# Shaping a minibinder against a bacterial SH3 domain-containing protein

The target is a bacterial SH3 domain-containing protein, possibly just one domain of it. Its binding site spans strands and loops, combining a largely nonpolar patch with several acidic side chains.

Target sequence: MDNKKIAGMRIGEPIIGHVVDCTKLNVRKDPDADAEILGTIPAGAEVMIDESESTDDFYNVCAASGFEGFCVKRFIAVEE

Starting minibinder, 82 residues: SSAAEKERIRLLAMEIETPNFIKVAKSQIKALTKRIARLKKEGGGAKIPSPAEKRAIRKLNWFARMDVRNQPKLKTVEALLQ

Here is the predicted structure of the unmutated complex.
């Protein structure tokens, strides 16, 4: 496996990110700024990102608690 | 109780749930292991995992990594709460 980032397609490997640039980040039911807010996750919280369920502006995330939803991409820094 | 009481209970549960994070990861690993086994059986031994099996494996690996990474933090938090 070379070092190139090929569209995150390794089988079984989670894509991990963490919350940046805000104190709390809304986790929404749908990938829409007007969607119901299911809860929040704090600054620095790590999440699994599922790019196959993500949109242009929202990541689909799974928090450590098992809590799932959609977060605005700019507040999540993807870890390498 | 009132809506305010429900919110207080939710906030308190969130504060306490940091120490319970490892319990959640272990429960999810157990459930996902069973789900992956079922999905493999339903696939009839297919060489390539289905999309549902791939998603379950990614979640299993996520919770496994979270379980390992958070055990030292959990011990530290428990010490501080005593």
């Amino acid at each position: 496996m070379d070092n190139k980032k090929i569209a995150g397609m390794r089988i079984g490997e989670p894509i991990i990110g963490h919350v940046v640039d805000c104190t709390k980040l809304n986790v929404r039911k749908d990938p829409d700024a007007d969607a119901e807010i299911l809860g929040t996750i704090p600054a620095g919280a790590e999440v699994m990102i599922d790019e196959s369920e993500s949109t242009d502006d929202f990541y689909n995330v799974c928090a450590a608690s098992g809590f799932e939803g959609f977060c605005v991409k700019r507040f999540i820094a993807v870890e390498e | 109780s009132s809506a305010a009481e429900k919110e207080r209970i939710r906030l308190l549960a969130m504060e306490i749930e940091t120490p319970n994070f490892i319990k959640v990861a272990k429960s999810q690993i157990k459930a996902l292991t069973k789900r992956i086994a079922r999905l493999k059986k339903e696939g009839g031994g297919a060489k390539i995992p289905s999309p549902a099996e791939k998603r379950a494996i990614r979640k299993l690996n996520w919770f496994a990594r979270m379980d390992v990474r958070n055990q030292p933090k959990l011990k530290t938090v428990e010490a501080l709460l005593q």

The binder's second helix supplies most of the interface, meeting target residues such as Pro14, Ile16, Met48 and the acidic Glu46, Asp50 and Glu68. Its first helix rests against the target loop bearing Ala64 and Ser65. All structures and effects on binding described here are computed predictions, not laboratory measurements.

Each mutant is made from, and compared with, the working design, meaning the best design so far.

## 1. Arg55Pro + Phe63Ile

Is predicted binding to the target lower or higher after Arg55Pro + Phe63Ile?

Result: Lower, so the starting design stays. In the binder's second helix, Arg55 only grazes target Asp50, while Phe63 lies against target Cys62 and Gly66. The mutant cannot be placed reliably on the target. Proline may disturb the helix, and isoleucine may cover less surface than the ring, but these effects cannot be separated here.

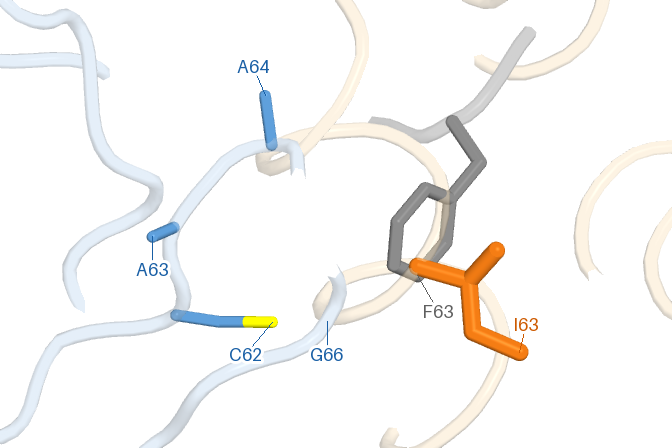
Phe63Ile, with the mutant laid onto the earlier design's pose, showing the old side chain in gray, the new one in orange and target Cys62, Ala63, Ala64 and Gly66 in blue. Only one of the repeated predictions is pictured each time, with dashes for its possible hydrogen bonds; only those that persist from model to model count as bonds in the text.

## 2. Phe21Leu + Arg65Ile

If the Phe21Leu + Arg65Ile mutant were made, would it lose grip on the target?

Result: No, its grip is predicted to tighten greatly, and it becomes the working design. In the first helix, Leu21 keeps phenylalanine's contact with target Ala64 and adds Ser65. In the second, Ile65 keeps arginine's contact with target Pro14 and adds Ile16. Elsewhere, binder Trp62 reaches target Cys62, and binder Arg69 gains a salt bridge to target Glu79. Isoleucine plausibly suits its nonpolar neighbours better than a charged residue does, though either change could drive the gain.

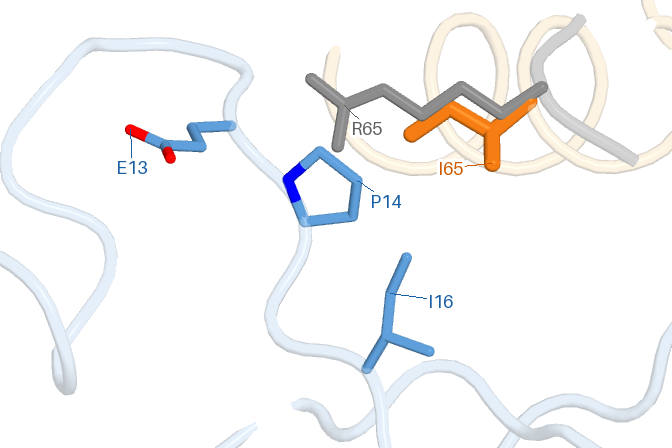
Arg65Ile beside target Glu13, Pro14 and Ile16.

## 3. Arg58Met + Phe63Asn

Would swapping the working design for the Arg58Met + Phe63Asn mutant improve our binder?

Result: No, the prediction is a large setback. Binder Arg58 lies along target Gly12 and Glu13 and forms a salt bridge with Asp50, while binder Phe63 covers target Gly66. The mutant has no dependable modelled position. Losing the positive charge, replacing a ring with a small polar amide, or both could be responsible.

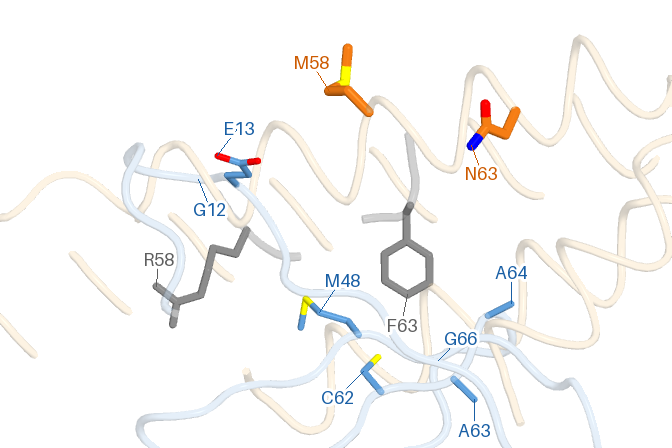
Arg58Met + Phe63Asn, laid onto the earlier design's pose, near target Gly12, Glu13, Cys62 and Gly66.

## 4. Arg58Ala + Lys59Asn

Can you tell whether Arg58Ala + Lys59Asn improves affinity for the target?

Result: Predicted affinity drops sharply. Binder Arg58 pairs with target Asp50, and its neighbour Lys59 pairs with target Glu68 while leaning on Met48. The short, neutral replacements cannot form salt bridges, which may be why no convincing complex emerges.

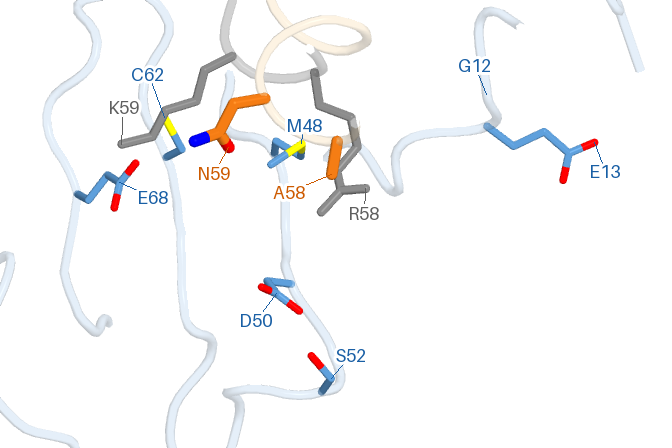
Arg58Ala + Lys59Asn with target Gly12, Glu13, Met48, Asp50 and Glu68.

## 5. Arg58Trp

Is modelled binding lower or higher after Arg58Trp alone?

Result: Much lower. Arginine's contacts with target Gly12, Glu13 and Asp50 give way to an uncertain placement of the binder. Tryptophan offers no charge to the aspartate, and its rigid bulk may fit poorly beside the target loop.

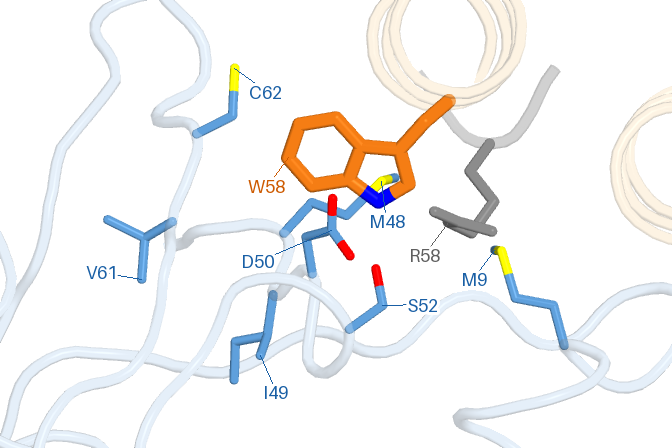
Arg58Trp near target Met9, Met48, Asp50 and Ser52.

## 6. Trp62Leu

Would the binder lose its grip with Trp62Leu?

Result: Yes, its grip is expected to loosen greatly. Binder Trp62 sits at the heart of the interface, touching target Pro14, Ile16, Glu46, Val47, Met48, Cys62, Ala63 and Ala64. With leucine, no trustworthy arrangement is found. Being hydrophobic is apparently not enough here, perhaps because this broad patch needs a flat ring to cover it.

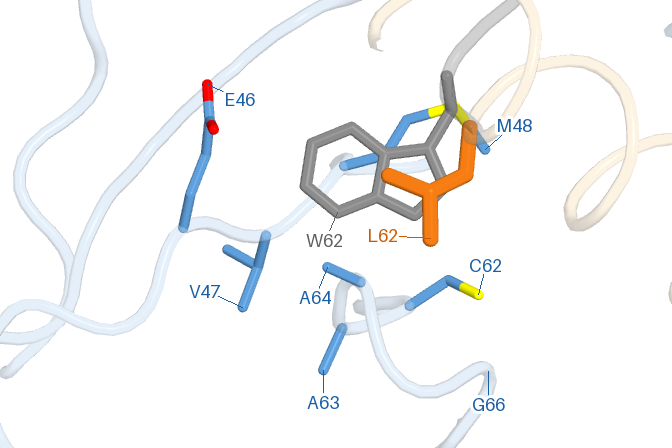
Trp62Leu among target Glu46, Val47, Met48, Cys62 and Ala64.

## 7. Phe63Val

Would the Phe63Val mutant be an improvement on the working design?

Result: No, it is a large computed setback. Binder Phe63 rests on target Gly66, whereas the valine mutant cannot be positioned with confidence. Glycine leaves its backbone exposed for a ring to lie against. Valine, like the isoleucine tried earlier, may lack the reach, and both branch close to the backbone, which suits a helix less well.

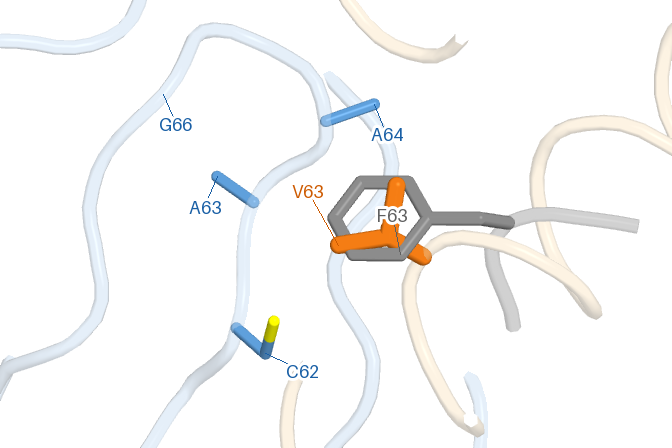
Phe63Val facing target Cys62, Ala63, Ala64 and Gly66.

## 8. Arg58Val + Arg69Ala

Does Arg58Val + Arg69Ala improve the binder's affinity?

Result: No, predicted affinity falls steeply. The changes remove the salt bridges from binder Arg58 to target Asp50 and from binder Arg69 to target Glu46 and Glu79. The mutant's own contacts are uncertain. Stripping positive charge from a helix facing acidic residues is a plausible cause, but neither change can be blamed alone.

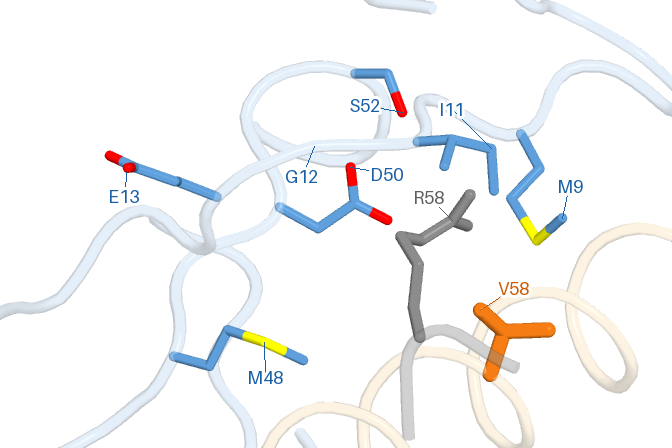
Arg58Val near target Gly12, Glu13, Met48 and Asp50.

## 9. Trp62Phe

Is computed binding lower or higher after Trp62Phe?

Result: Higher, and the change is carried forward. Phe62 retains tryptophan's contacts with target Pro14, Ile16, Val47, Met48, Ala63 and Ala64, while giving up Glu46 and Cys62. Binder Lys59 now reaches target Cys62, and binder Phe63 reaches target Ala64. The smaller ring may let its neighbours settle closer while preserving the aromatic face that leucine lacks.

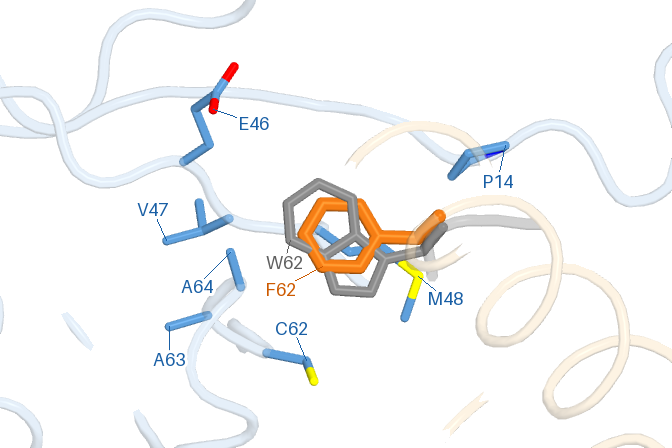
Trp62Phe against target Pro14, Val47, Met48, Ala63 and Ala64.

## 10. Leu12Glu + Lys73Arg

If the Leu12Glu + Lys73Arg mutant were made, would its hold on the target weaken?

Result: No, its predicted hold tightens, and both changes join the working design. Position 12, in the binder's first helix, has no consistent target contact before or after. In the second helix, Arg73 forms a salt bridge with target Glu46, just as lysine does. The contacts therefore do not explain the gain.

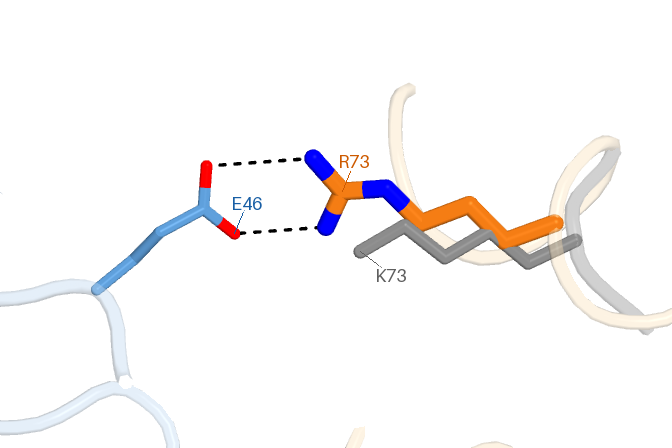
Lys73Arg beside target Glu46.

## 11. Asn61Ser

Would trading the working design for the Asn61Ser mutant improve binding?

Result: No, it is predicted to be a sideways step, so Asn61 stays. Both residues form a hydrogen bond to the backbone of target Gly12 and touch Pro14. A smaller polar side chain seems able to do the same job.

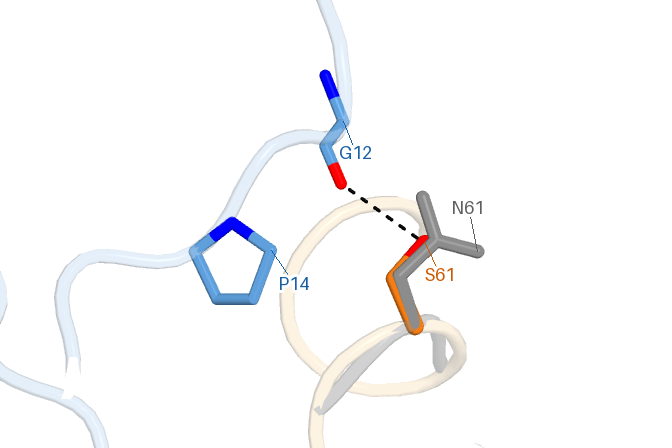
Asn61Ser with target Gly12 and Pro14.

## 12. Ile65Val

Can you say whether Ile65Val raises affinity for the target?

Result: Computed affinity holds about steady, and Ile65 is kept. Valine, shorter by one carbon, still meets target Ile16 but no longer reaches Pro14. A compact nonpolar contact with Ile16 may be sufficient at this position.

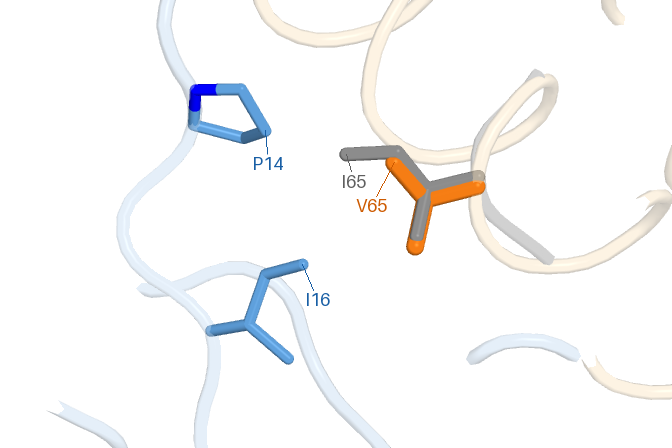
Ile65Val next to target Pro14 and Ile16.

## 13. Phe62Trp + Met66Phe

Is binding expected to be lower or higher after Phe62Trp + Met66Phe?

Result: Much lower. Binder Trp62 covers much the same patch as phenylalanine, exchanging target Ala63 for Cys62. One helical turn along, Met66 touches target Glu46 and Ala64, but Phe66 keeps only Ala64. Undoing the earlier gain at position 62 probably contributes, and two bulky rings may crowd each other, though Met66Phe is not tested alone.

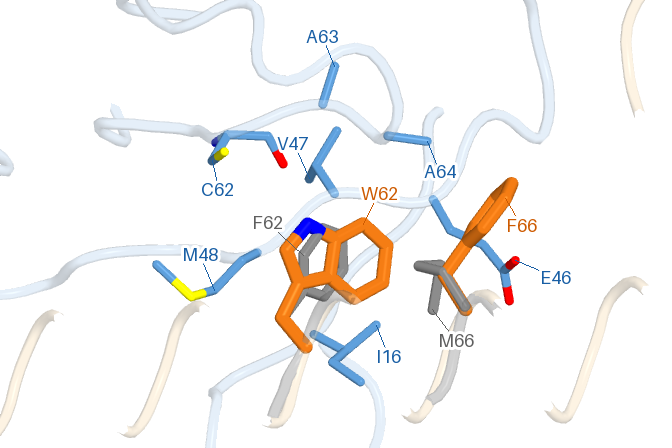
Phe62Trp + Met66Phe among target Ile16, Glu46, Met48, Cys62 and Ala64.

## 14. Arg58Met + Met66Ala

Would the Arg58Met + Met66Ala mutant lose grip on the target?

Result: Yes, its modelled grip loosens greatly. In the current working design, Arg58 lies against target Gly12 and Glu13 without a steady salt bridge to Asp50, while binder Met66 spans target Glu46 and Ala64. The mutant yields no reliable bound structure. Alanine may leave a gap at position 66, and the change at 58 may add to the cost.

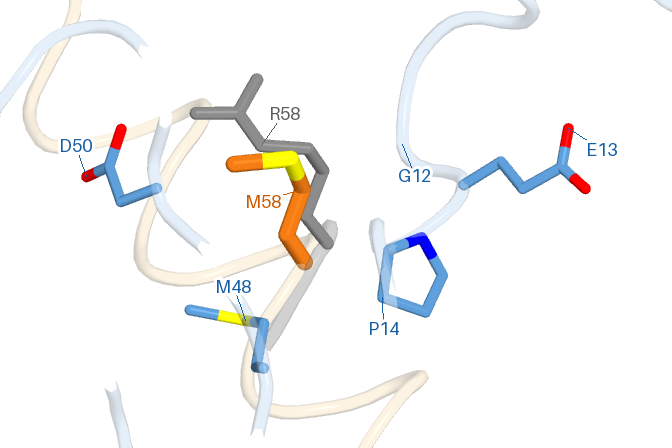
Arg58Met near target Gly12, Glu13, Pro14 and Asp50.

## 15. Ile65Trp + Met66Asp

Would adopting Ile65Trp + Met66Asp give us a better binder?

Result: No, a major setback is predicted. Binder Ile65 fits against target Pro14 and Ile16, and binder Met66 against target Glu46 and Ala64, but where their replacements sit is unclear. Tryptophan may be too large for its spot, and aspartate would bring a negative charge close to Glu46.

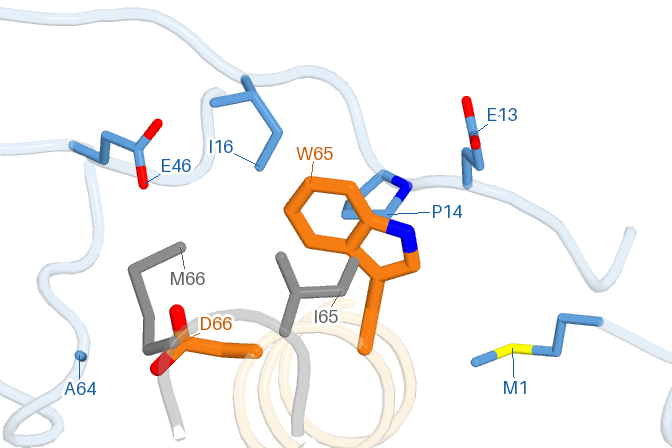
Ile65Trp + Met66Asp with target Pro14, Ile16, Glu46 and Ala64.

## 16. Arg55His + Met66Arg

Does affinity for the target improve with Arg55His + Met66Arg?

Result: No, computed affinity drops a long way. Where Arg55 only brushes target Asp50, His55 rests against it and forms a hydrogen bond. Binder Arg66 keeps methionine's contacts with target Glu46 and Ala64 and adds a salt bridge to Glu46. However, binder Ile65 loses touch with target Ile16. These contacts do not readily explain so large a drop, although burying a charge beside the nonpolar patch may cost more than the new bonds repay.

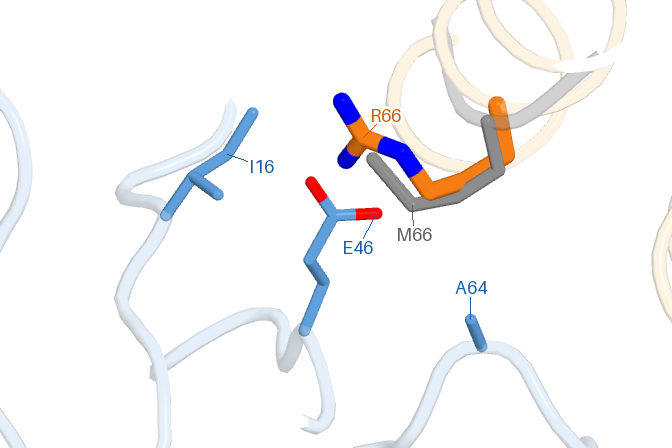
Met66Arg near target Ile16, Glu46 and Ala64.

## 17. Arg58Val + Asn61Gln

Is predicted binding lower or higher after Arg58Val + Asn61Gln?

Result: Neither; it is essentially the same, and the working design stays. Binder Val58 touches target Pro14 instead of Gly12 and Glu13. Binder Gln61 keeps the Pro14 contact but loses the hydrogen bond to Gly12. Packing around Pro14 may compensate, and Arg58 appears replaceable in this setting despite the earlier losses.

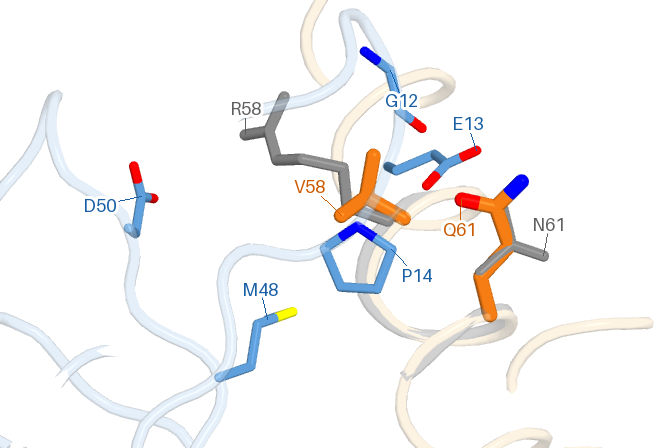
Arg58Val + Asn61Gln beside target Gly12, Glu13 and Pro14.

## The best design and what the target wants

The best design is mutant 10, which differs from the start by Leu12Glu + Phe21Leu + Trp62Phe + Arg65Ile + Lys73Arg. It is predicted to bind far better than the starting design, with a confidently modelled interface.

Final sequence: SSAAEKERIRLEAMEIETPNLIKVAKSQIKALTKRIARLKKEGGGAKIPSPAEKRAIRKLNFFAIMDVRNQPRLKTVEALLQ

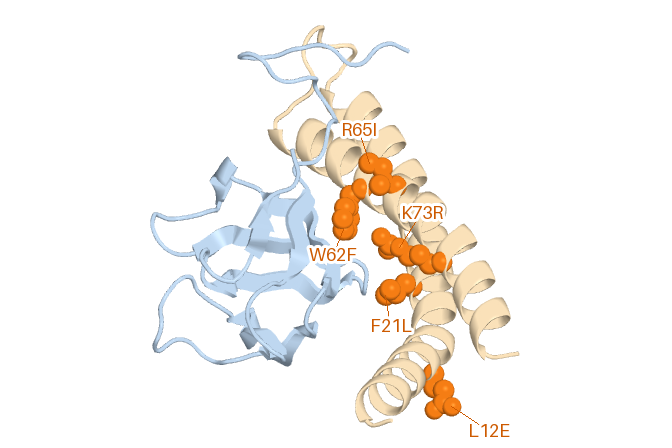
The whole final complex, with the target in pale blue, the binder in pale orange and side chains that differ from the start as orange spheres.

The predictions favor a binder helix with a nonpolar centre. Phenylalanine is the best residue tried at position 62, over target Pro14, Ile16, Val47 and Met48, and also at 63, beside target Cys62 and Ala64. Binder position 65 suits isoleucine or valine. Methionine is favored at 66, although its replacements all come paired with other changes. From the first helix, Leu21 and Val24 cover the target loop at Ala64 and Ser65.

Around that centre, the favored design sets positive charges against the target's acids: binder Lys59 with Glu68, Arg69 with Glu46 and Glu79, and Arg73 with Glu46. Asparagine or serine at binder position 61 can bond to the backbone of target Gly12. Arginine is the safest choice at 58, though valine is tolerated alongside Gln61 in the final design.

The predictions argue against trading the rings at binder positions 62 and 63 for smaller nonaromatic side chains, and against tryptophan at 58. Paired changes also suggest caution with proline in the binding helix, bulk at 65, a charge or ring at 66, and removing several salt bridges at once.